# Tuning a minibinder against exodeoxyribonuclease III

The target is exodeoxyribonuclease III.

Target sequence: MKIATFNVNSINARKDLIKRWLTEKNEVDVIALQEIKCDESKFPFKDFKEIGYECEIFGQKAYNGVAVCSKIPFKEIKKGFQDSFWDTQKRFMQVKIKDINILNVYAPHGEIEGEKHIYKLNFFKKLKEYVLENFDLERDKVCIVGDMNVAKDEIDVWDPELLRETIGFMRDEREVFKDFLSIGLIDLFRECKKDEKGFSWFDYRTAAVWRNEGMRIDYILTSKPLKDKCIDIYVDMWTRKRRTPTPSDHAPVVVEFED

Starting binder: SREELFADHIEELKGSGLNKEEVLERAKEFIEEHGPTKSMHEDFEEFLEIAKDLKTREDVIEVFEIFLAEMLPYLIMAEAARNQ

Predicted structure:
């Protein structure tokens, strides 16, 4: 099974580029989308159906939103945490496809100091709680994907000295994210590729993509039973290196599991 | 509650008969009085730039309601953390 995660930075702005990528470059079985920036009334279901994907979404107007589009039938669909406070922002959904539980996450961007920072740290605590309540990571095939808005280690940023204590590379962000992983989640890209930077996000304003000046903030986290089935994992730079239409500032991360 | 305060203000704007510019001025006054954080004021400035391109009072009220709804959980979480 081939799974992609992609922060699209508005699905309607990117839909034609994503359709080209899915049909011409990388025909994945499942794509998890973040930052769709629309609700069900504006989501391009028809565009995806035309290329063989059925979609489920948890979206809101203007902000946030997550979706999963699949060529394989959904067995289970849960939108949000089923928690009225946390589900005010549409940042999380889960599906089951065959025997794999796919959790699609758009973590808060945060800020250096203030309420958005507090919200971001507590979002990871909520996510940790949710996973522990719903899954046995020693027995269940769990694949948590998405934009975590945190670079875990110094190798995950292009300049750790410059970026230290900036949004996405703050000590407390990294600590809460590592605490979340500590429940039995494997950072699959880093597990498979110890020395590759694997940056998944590049600022628009600095020509950063051509200078390889980025951050690895888009993840595929797996439970133990799923880790050993990994054939390959990589960042697909094709979309990010397009000029027109303007691409997302993120690139997709792709994993292939055997069988 | 903060949720009720925001909802009441939106209903007041909807029922007010104010034109677009008067709605914007009333929204500014509301944020000045009830916007507790620098981050919310900064995000409100971005709302004001967007609002220049909106045609009707109804569009301005709708986008402002979306803005308030997005900010609300940040403020609630910060308050809950402070009270622990």
């Amino acid at each position: 099974m081939k799974i992609a995660t992609f922060n699209v930075n508005s699905i309607n702005a990117r839909k034609d580029l994503i359709k080209r990528w899915l049909t011409e470059k990388n025909e994945v079985d499942v794509i998890a989308l973040q930052e769709i920036k629309c609700d069900e009334s504006k989501f391009p279901f028809k565009d995806f159906k035309e290329i063989g994907y059925e979609c489920e979404i948890f979206g809101q107007k203007a902000y946030n939103g997550v979706a999963v589009c699949s060529k394989i039938p959904f067995k289970e669909i849960k939108k949000g945490f089923q928690d009225s406070f946390w589900d005010t922002q549409k940042r999380f959904m889960q599906v089951k496809i065959k025997d794999i539980n796919i959790l699609n996450v758009y973590a808060p961007h945060g800020e250096i100091e203030g309420e958005k920072h507090i919200y971001k740290l507590n979002f990871f605590k909520k996510l940790k709680e949710y996973v522990l309540e719903n899954f046995d990571l020693e027995r269940d095939k769990v694949c948590i994907v998405g934009d975590m808005n945190v670079a875990k280690d110094e190798i995950d940023v292009w300049d750790p000295e410059l970026l230290r204590e900036t949004i996405g590379f703050m000590r407390d962000e990294r600590e809460v994210f590592k605490d979340f992983l500590s429940i039995g989640l494997i950072d699959l890209f880093r597990e498979c590729k110890k020395d590759e930077k694997g940056f998944s996000w590049f600022d628009y304003r600095t020509a950063a993509v051509w200078r390889n000046e980025g951050m690895r903030i888009d993840y595929i986290l797996t439970s133990k039973p799923l880790k050993d089935k990994c054939i390959d994992i990589y960042v697909d730079m094709w979309t990010r290196k397009r000029r027109t239409p303007t691409p997302s500032d993120h690139a997709p991360v792709v994993v292939e599991f055997e069988d | 509650s903060r949720e009720e305060l925001f909802a009441d203000h939106i209903e007041e704007l909807k029922g007010s008969g104010l034109n677009k510019e008067e709605v914007l001025e009333r929204a500014k006054e509301f944020i000045e009085e009830h916007g507790p954080t620098k981050s919310m004021h900064e995000d409100f400035e971005e709302f004001l730039e967007i609002a220049k391109d909106l045609k009707t009072r109804e569009d301005v009220i709708e986008v402002f309601e979306i803005f308030l709804a997005e900010m609300l959980p940040y403020l609630i979480m910060a308050e809950a953390a402070r009270n622990q």

All structures and binding changes here are computed predictions, not laboratory measurements.

## The contacting helices and a nearby loop

Q: The binder's Ser39 hydrogen-bonds to target Glu111, and its Ile66 rests against target Lys61 and Tyr63. What happens with Ser39 to His and Ile66 to Met?

A: Predicted binding is greatly reduced, and no reliable bound arrangement emerges. Histidine may be too bulky for serine's place, or methionine may fit less snugly than isoleucine.

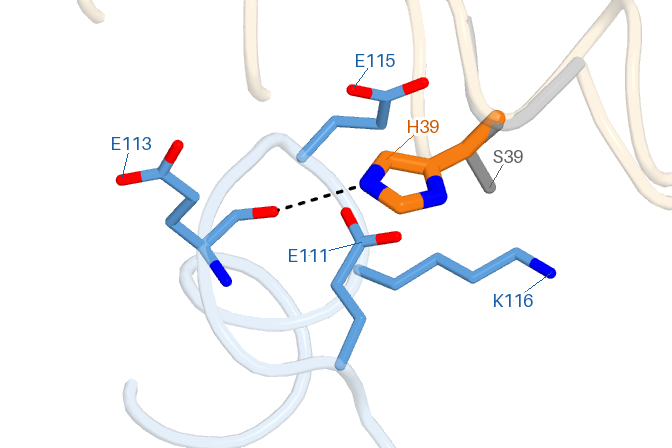
Ser39 to His near target Glu111 and Glu115, with the old side chain gray, the new one orange and target residues blue. Here and below, any dashes link polar atoms that lie close in one sampled model; only those that persist from model to model count as bonds in the text.

Q: Binder Asp43 forms a salt bridge with target Lys116, while Ala78 touches target Glu115. What about Asp43 to Gln and Ala78 to Glu?

A: Predicted binding is reduced. Gln43 replaces the salt bridge with a hydrogen bond, and Glu78 sits against target Glu115. Losing a charge pair and bringing two acids together could both cost something.

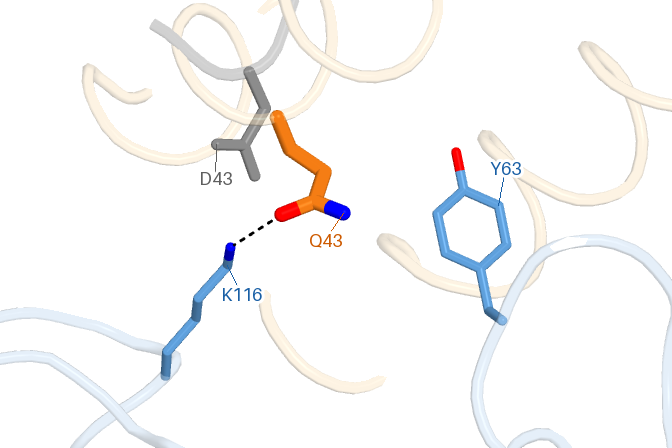
Asp43 to Gln, with target Tyr63 and Lys116.

Q: Binder Met40 grazes target Glu115, Asp43 pairs with target Lys116, and Met77 lies among target Phe85, Trp86, Ile118, Tyr119 and Asn122. How do Met40 to Gln, Asp43 to Glu and Met77 to Gln fare?

A: Predicted binding is sharply reduced, leaving no trustworthy model of the complex. Polar glutamine may suit that largely hydrophobic patch poorly, though the other mutations could also be responsible.

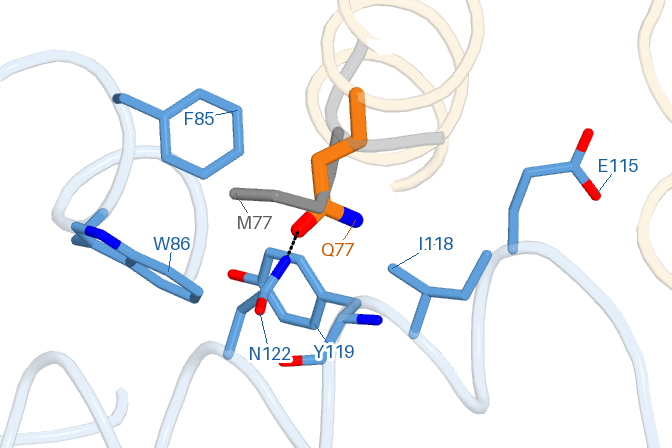
Met77 to Gln, with target Phe85, Trp86, Ile118 and Tyr119.

Q: Binder Thr37, in a loop, hydrogen-bonds to target Glu115, and Ala69 skims target Thr88. Binder Tyr74 hydrogen-bonds to target Gln89 and contacts target Glu115, Lys116 and Tyr119. What follows from Thr37 to Phe, Ala69 to Tyr and Tyr74 to Gln?

A: Predicted binding is greatly reduced, and the binder cannot be placed with confidence. Losing two hydroxyl groups that made hydrogen bonds, while adding bulky rings at positions 37 and 69, may disrupt the fit.

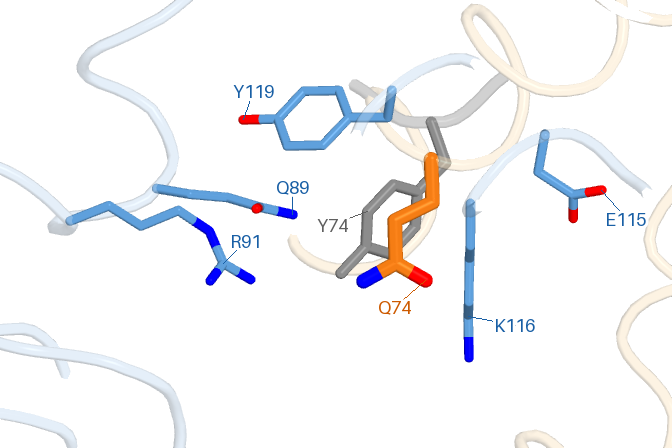
Tyr74 to Gln, overlaid on the parent's pose, with target Gln89, Lys116 and Tyr119.

Q: Binder Phe47 has no steady target contact. Glu70 hydrogen-bonds to target Gln60, Asn64 and Gln89 and leans on target Tyr63, while Pro73 touches target Phe85, Thr88 and Gln89. What do Phe47 to Tyr, Glu70 to Met and Pro73 to Ala do?

A: Predicted binding is greatly improved, and this becomes the parent sequence, the base for further mutations. Met70 lies against target Tyr63 and Gln89 without the old hydrogen bonds, Ala73 keeps the contact with target Phe85, and Tyr47 brushes target Tyr63. Binder Ile50 also reaches that tyrosine, and Asp59 gains a salt bridge to target Lys61.

Methionine may avoid the cost of burying a charge, and alanine restores a backbone hydrogen-bond donor that proline denies the fourth helix. No single mutation can be given the credit.

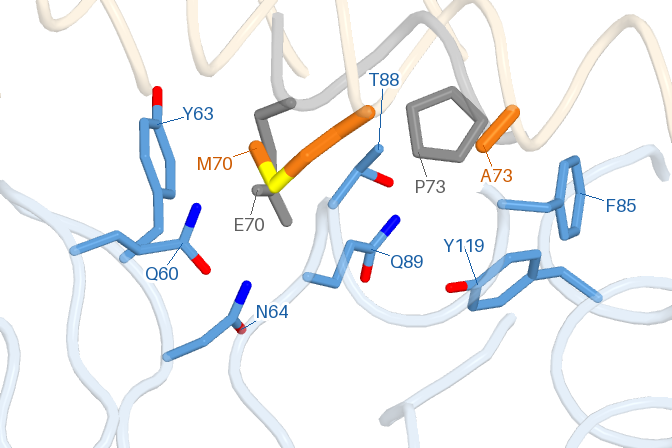
Glu70 to Met and Pro73 to Ala, with target Tyr63, Phe85 and Gln89.

## The helices away from the contact face

Q: Binder Asp8 and Arg26, in the first and second helices, make no consistent contact with the target. What comes of Asp8 to Asn and Arg26 to Lys?

A: Predicted binding is improved, and both mutations join the parent sequence. Neither new residue engages the target, and binder Ala81 loses its contact with target Ile118, so the contacts do not explain the gain.

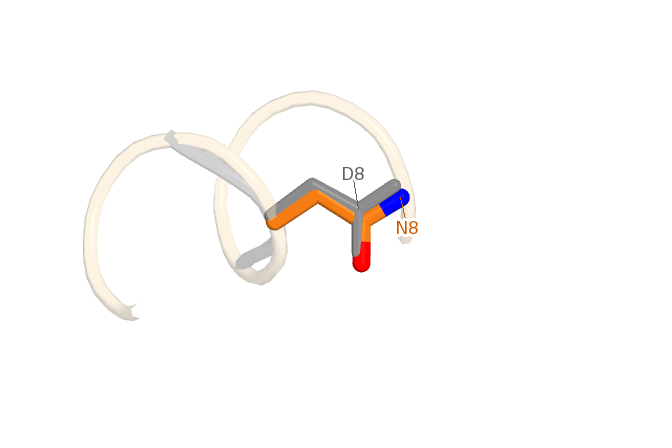
Asp8 to Asn, with no target residue near enough to draw.

## The surfaces around target Tyr63 and Tyr119

Q: Binder Tyr47 and Phe67 both graze target Tyr63, and Met77 covers the patch around target Trp86. What is the effect of Tyr47 to Phe, Phe67 to Met and Met77 to Ile?

A: Predicted binding is reduced. Met67 makes fuller contact with target Tyr63, but Ile77 misses target Trp86, and binder Asp43 and Ile66 each lose some packing. The missing hydroxyl at position 47 or isoleucine's branched shape in a helix might contribute.

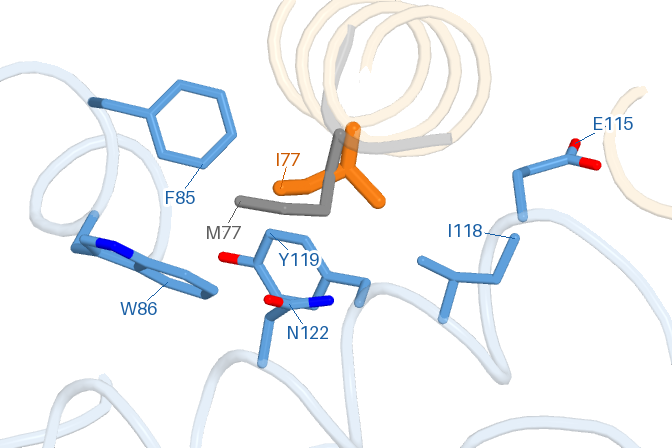
Met77 to Ile, with target Phe85, Trp86, Ile118 and Tyr119.

Q: Binder Tyr47 skims target Tyr63, Ile50 touches target Ala62 and Tyr63, and Tyr74 hydrogen-bonds to target Gln89. How about Tyr47 to Phe, Ile50 to Leu and Tyr74 to Leu?

A: The combination reduces predicted binding. Positions 47 and 50 keep their contacts, but Leu74 loses target Gln89, and binder Met77 loses target Ile118 and Tyr119. Leucine's inability to make tyrosine's hydrogen bond is a plausible cause.

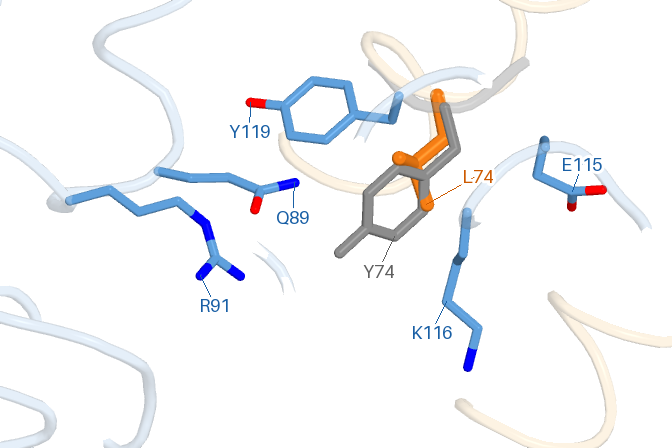
Tyr74 to Leu, with target Gln89, Glu115, Lys116 and Tyr119.

Q: Binder Ile50 sits against target Ala62 and Tyr63, with Tyr47 and Phe67 just reaching that same tyrosine. What happens with Tyr47 to Glu, Ile50 to Leu and Phe67 to Ala?

A: Predicted binding is strongly reduced. Glu47 and Ala67 contact target Tyr63, but Leu50 disengages. Binder Thr37 loses its hydrogen bond to target Glu115, and Glu62 its salt bridge to target Lys61. Removing two aromatic rings may change how the binder's helices sit together.

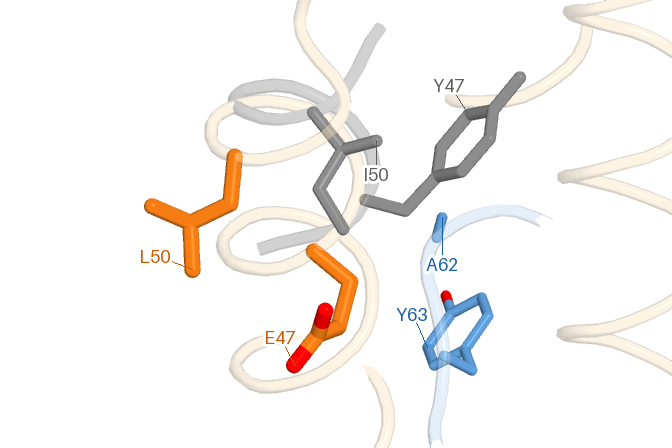
Tyr47 to Glu and Ile50 to Leu, with target Ala62 and Tyr63.

Q: Binder Tyr47 and Ile50 border target Tyr63, and Tyr74 reaches target Gln89. What results from Tyr47 to Thr, Ile50 to Val and Tyr74 to Val?

A: Predicted binding is greatly reduced. Thr47 hydrogen-bonds to target Tyr63, but Val50 only grazes target Ala62, and Val74 loses target Gln89. The shorter side chains probably leave both patches less well covered.

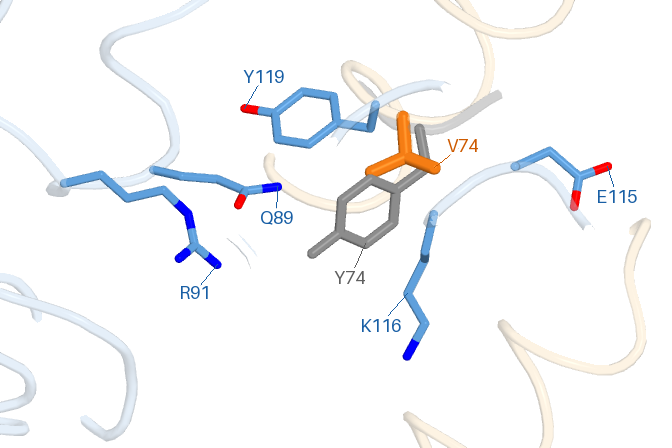
Tyr74 to Val, with target Gln89, Glu115, Lys116 and Tyr119.

## Binder position 66 and the target's Gln60 loop

Q: Binder Ile66 spans target Gln60, Lys61 and Tyr63, while Tyr47 and Leu75 lightly touch target Tyr63 and Glu115, respectively. How do Tyr47 to Phe, Ile66 to Ala and Leu75 to Phe perform?

A: Predicted binding is reduced. Ala66 retains only target Tyr63, and Phe75 settles against target Glu115 while binder Thr37 loses its hold there. Alanine may be too small to span the loop, and the new ring may displace Thr37.

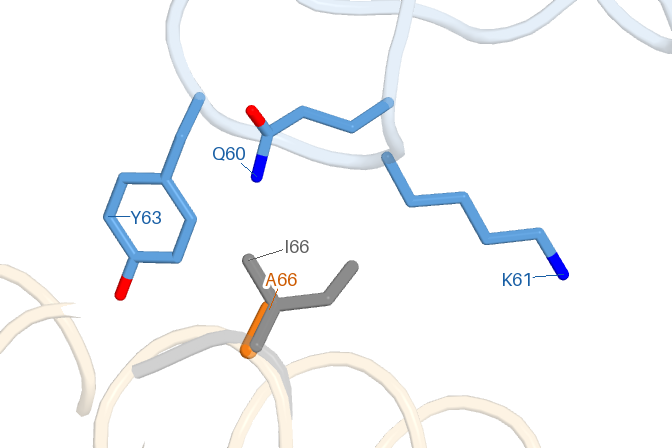
Ile66 to Ala, with target Gln60, Lys61 and Tyr63.

Q: Binder Ile66 lies along that loop, and Met70 contacts target Tyr63 and Gln89. What about Ile66 to Tyr with Met70 to Thr?

A: The pair greatly reduces predicted binding. Tyr66 touches only target Gln60, and Thr70 only target Gln89. Both have left target Tyr63, which likely matters even though binder Val63 now reaches it.

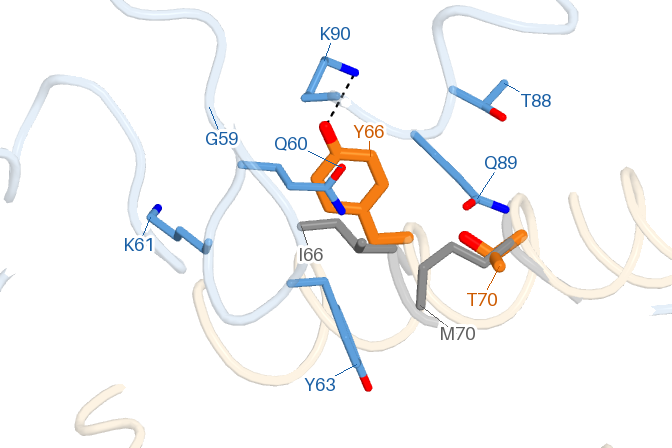
Ile66 to Tyr and Met70 to Thr, with target Gln60, Tyr63 and Gln89.

Q: Binder Ile66, Met77 and Ala78 present nonpolar side chains to the target's Gln60 loop, Trp86 patch and Glu115, respectively. What do Ile66 to Glu, Met77 to Arg and Ala78 to Glu bring?

A: Predicted binding is sharply reduced, and the binder docks differently. Glu66 forms a salt bridge with target Lys37 but lies near target Asp249, while Arg77 hydrogen-bonds to the target backbone beside the like-charged target Arg243. Three added charges probably make this face a poor match for its original site.

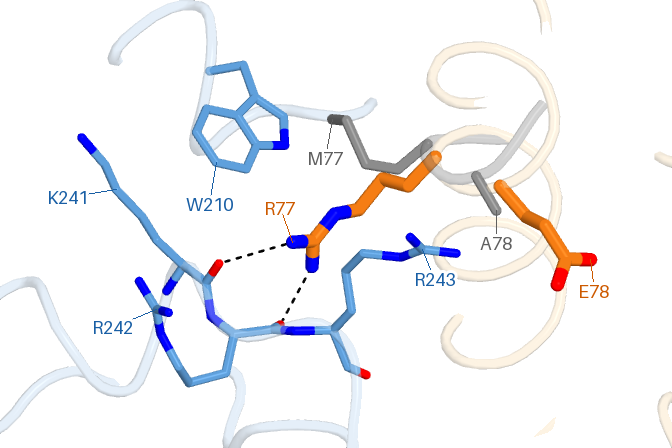
Met77 to Arg and Ala78 to Glu, with the old binder overlaid on the new pose near target Trp210, Lys241, Arg242 and Arg243.

## The patches facing binder positions 47 and 77

Q: Binder Tyr47 brushes target Tyr63, and Ile50 contacts target Ala62 and Tyr63. What happens with just Tyr47 to Thr and Ile50 to Leu?

A: Predicted binding is reduced. Thr47 gains a hydrogen bond to target Tyr63, but Leu50 loses that ring and binder Thr37 loses its bond to target Glu115. Leu50 kept both contacts alongside Phe47 earlier, so an aromatic residue at 47 may help position it.

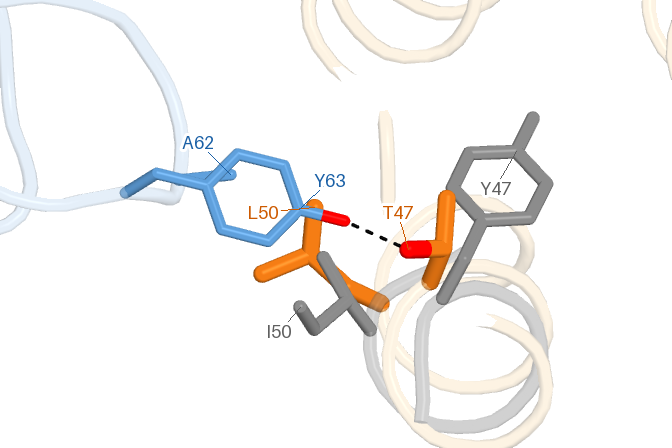
Ile50 to Leu and Tyr47 to Thr, with target Ala62 and Tyr63.

Q: Binder Tyr47 and Leu75 skim target Tyr63 and Glu115, respectively, and Met77 covers the target's Trp86 patch. How do Tyr47 to Asp, Leu75 to Phe and Met77 to Leu fare?

A: Predicted binding is greatly reduced. Asp47 contacts target Tyr63, Phe75 finds no steady partner, and Leu77 misses target Ile118 and Asn122. Binder Thr37 also lets go of target Glu115. Trading a ring for a charge at 47 may be part of the cost.

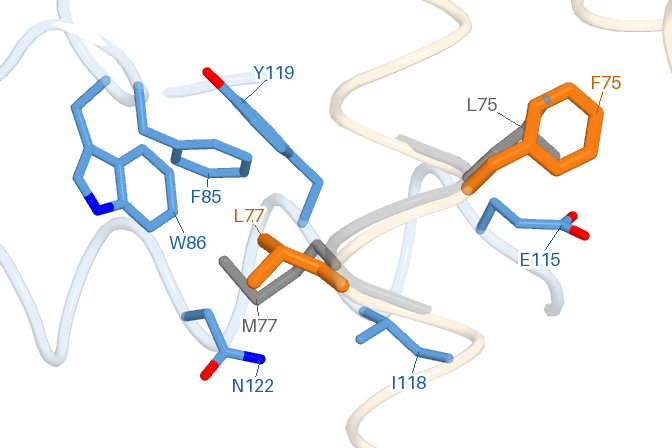
Met77 to Leu and Leu75 to Phe, with target Phe85, Trp86, Glu115 and Ile118.

Q: Binder Arg2 and His9 lack steady target contacts, whereas Met77 touches target Phe85, Trp86, Ile118, Tyr119 and Asn122. What follows from Arg2 to Tyr, His9 to Ile and Met77 to Ala?

A: Predicted binding is essentially unchanged, and the parent sequence stays. Ala77 touches only target Tyr119, but binder Ala73 and Ala81 pick up target Tyr119 and Ile118, respectively. These contacts or the other two mutations may compensate, so lost Met77 contacts alone need not explain the earlier declines.

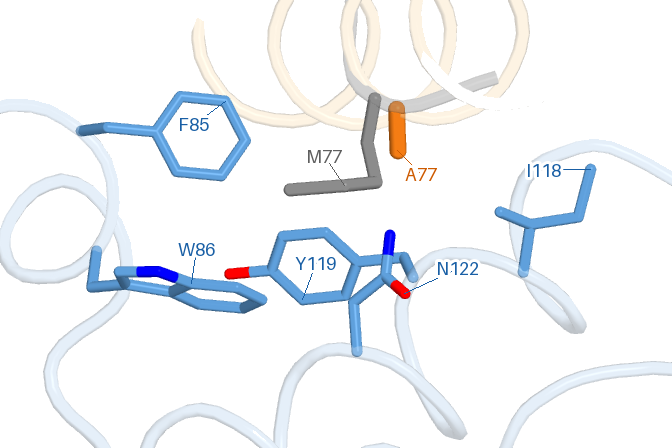
Met77 to Ala, with target Phe85, Trp86, Ile118 and Tyr119.

## The whole interface

The best design carries Asp8 to Asn, Arg26 to Lys, Phe47 to Tyr, Glu70 to Met and Pro73 to Ala. Its interface is confidently modelled, and predicted binding is greatly improved over the start.

Final binder: SREELFANHIEELKGSGLNKEEVLEKAKEFIEEHGPTKSMHEDFEEYLEIAKDLKTREDVIEVFEIFLAMMLAYLIMAEAARNQ

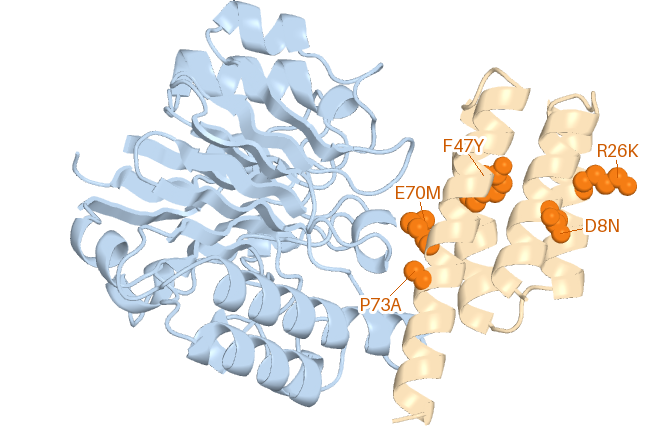
The final complex, with the target pale blue, the binder pale orange and side chains that differ from the start as orange spheres.

The predictions favor a largely nonpolar face on the binder's fourth helix. Ile66 and Met70, helped by Ile50 and Tyr47 from the third helix, surround target Tyr63. Binder Ala73 and Ile76 meet target Phe85, and Tyr74 supplies both a ring for packing and a hydrogen bond to target Gln89. Position 77 suits methionine, although alanine is tolerated in one combination.

Around this face, the favored design has polar partners: Thr37 for target Glu115, Ser39 for target Glu111, Asp43 for target Lys116, and Asp59 and Glu62 for target Lys61.

Because the mutations come in groups, preferences at single positions remain inferences. With that caution, the predictions argue against proline at binder position 73, charges at 47, 66, 70, 77 or 78, and smaller replacements for Tyr47, Ile66 or Tyr74.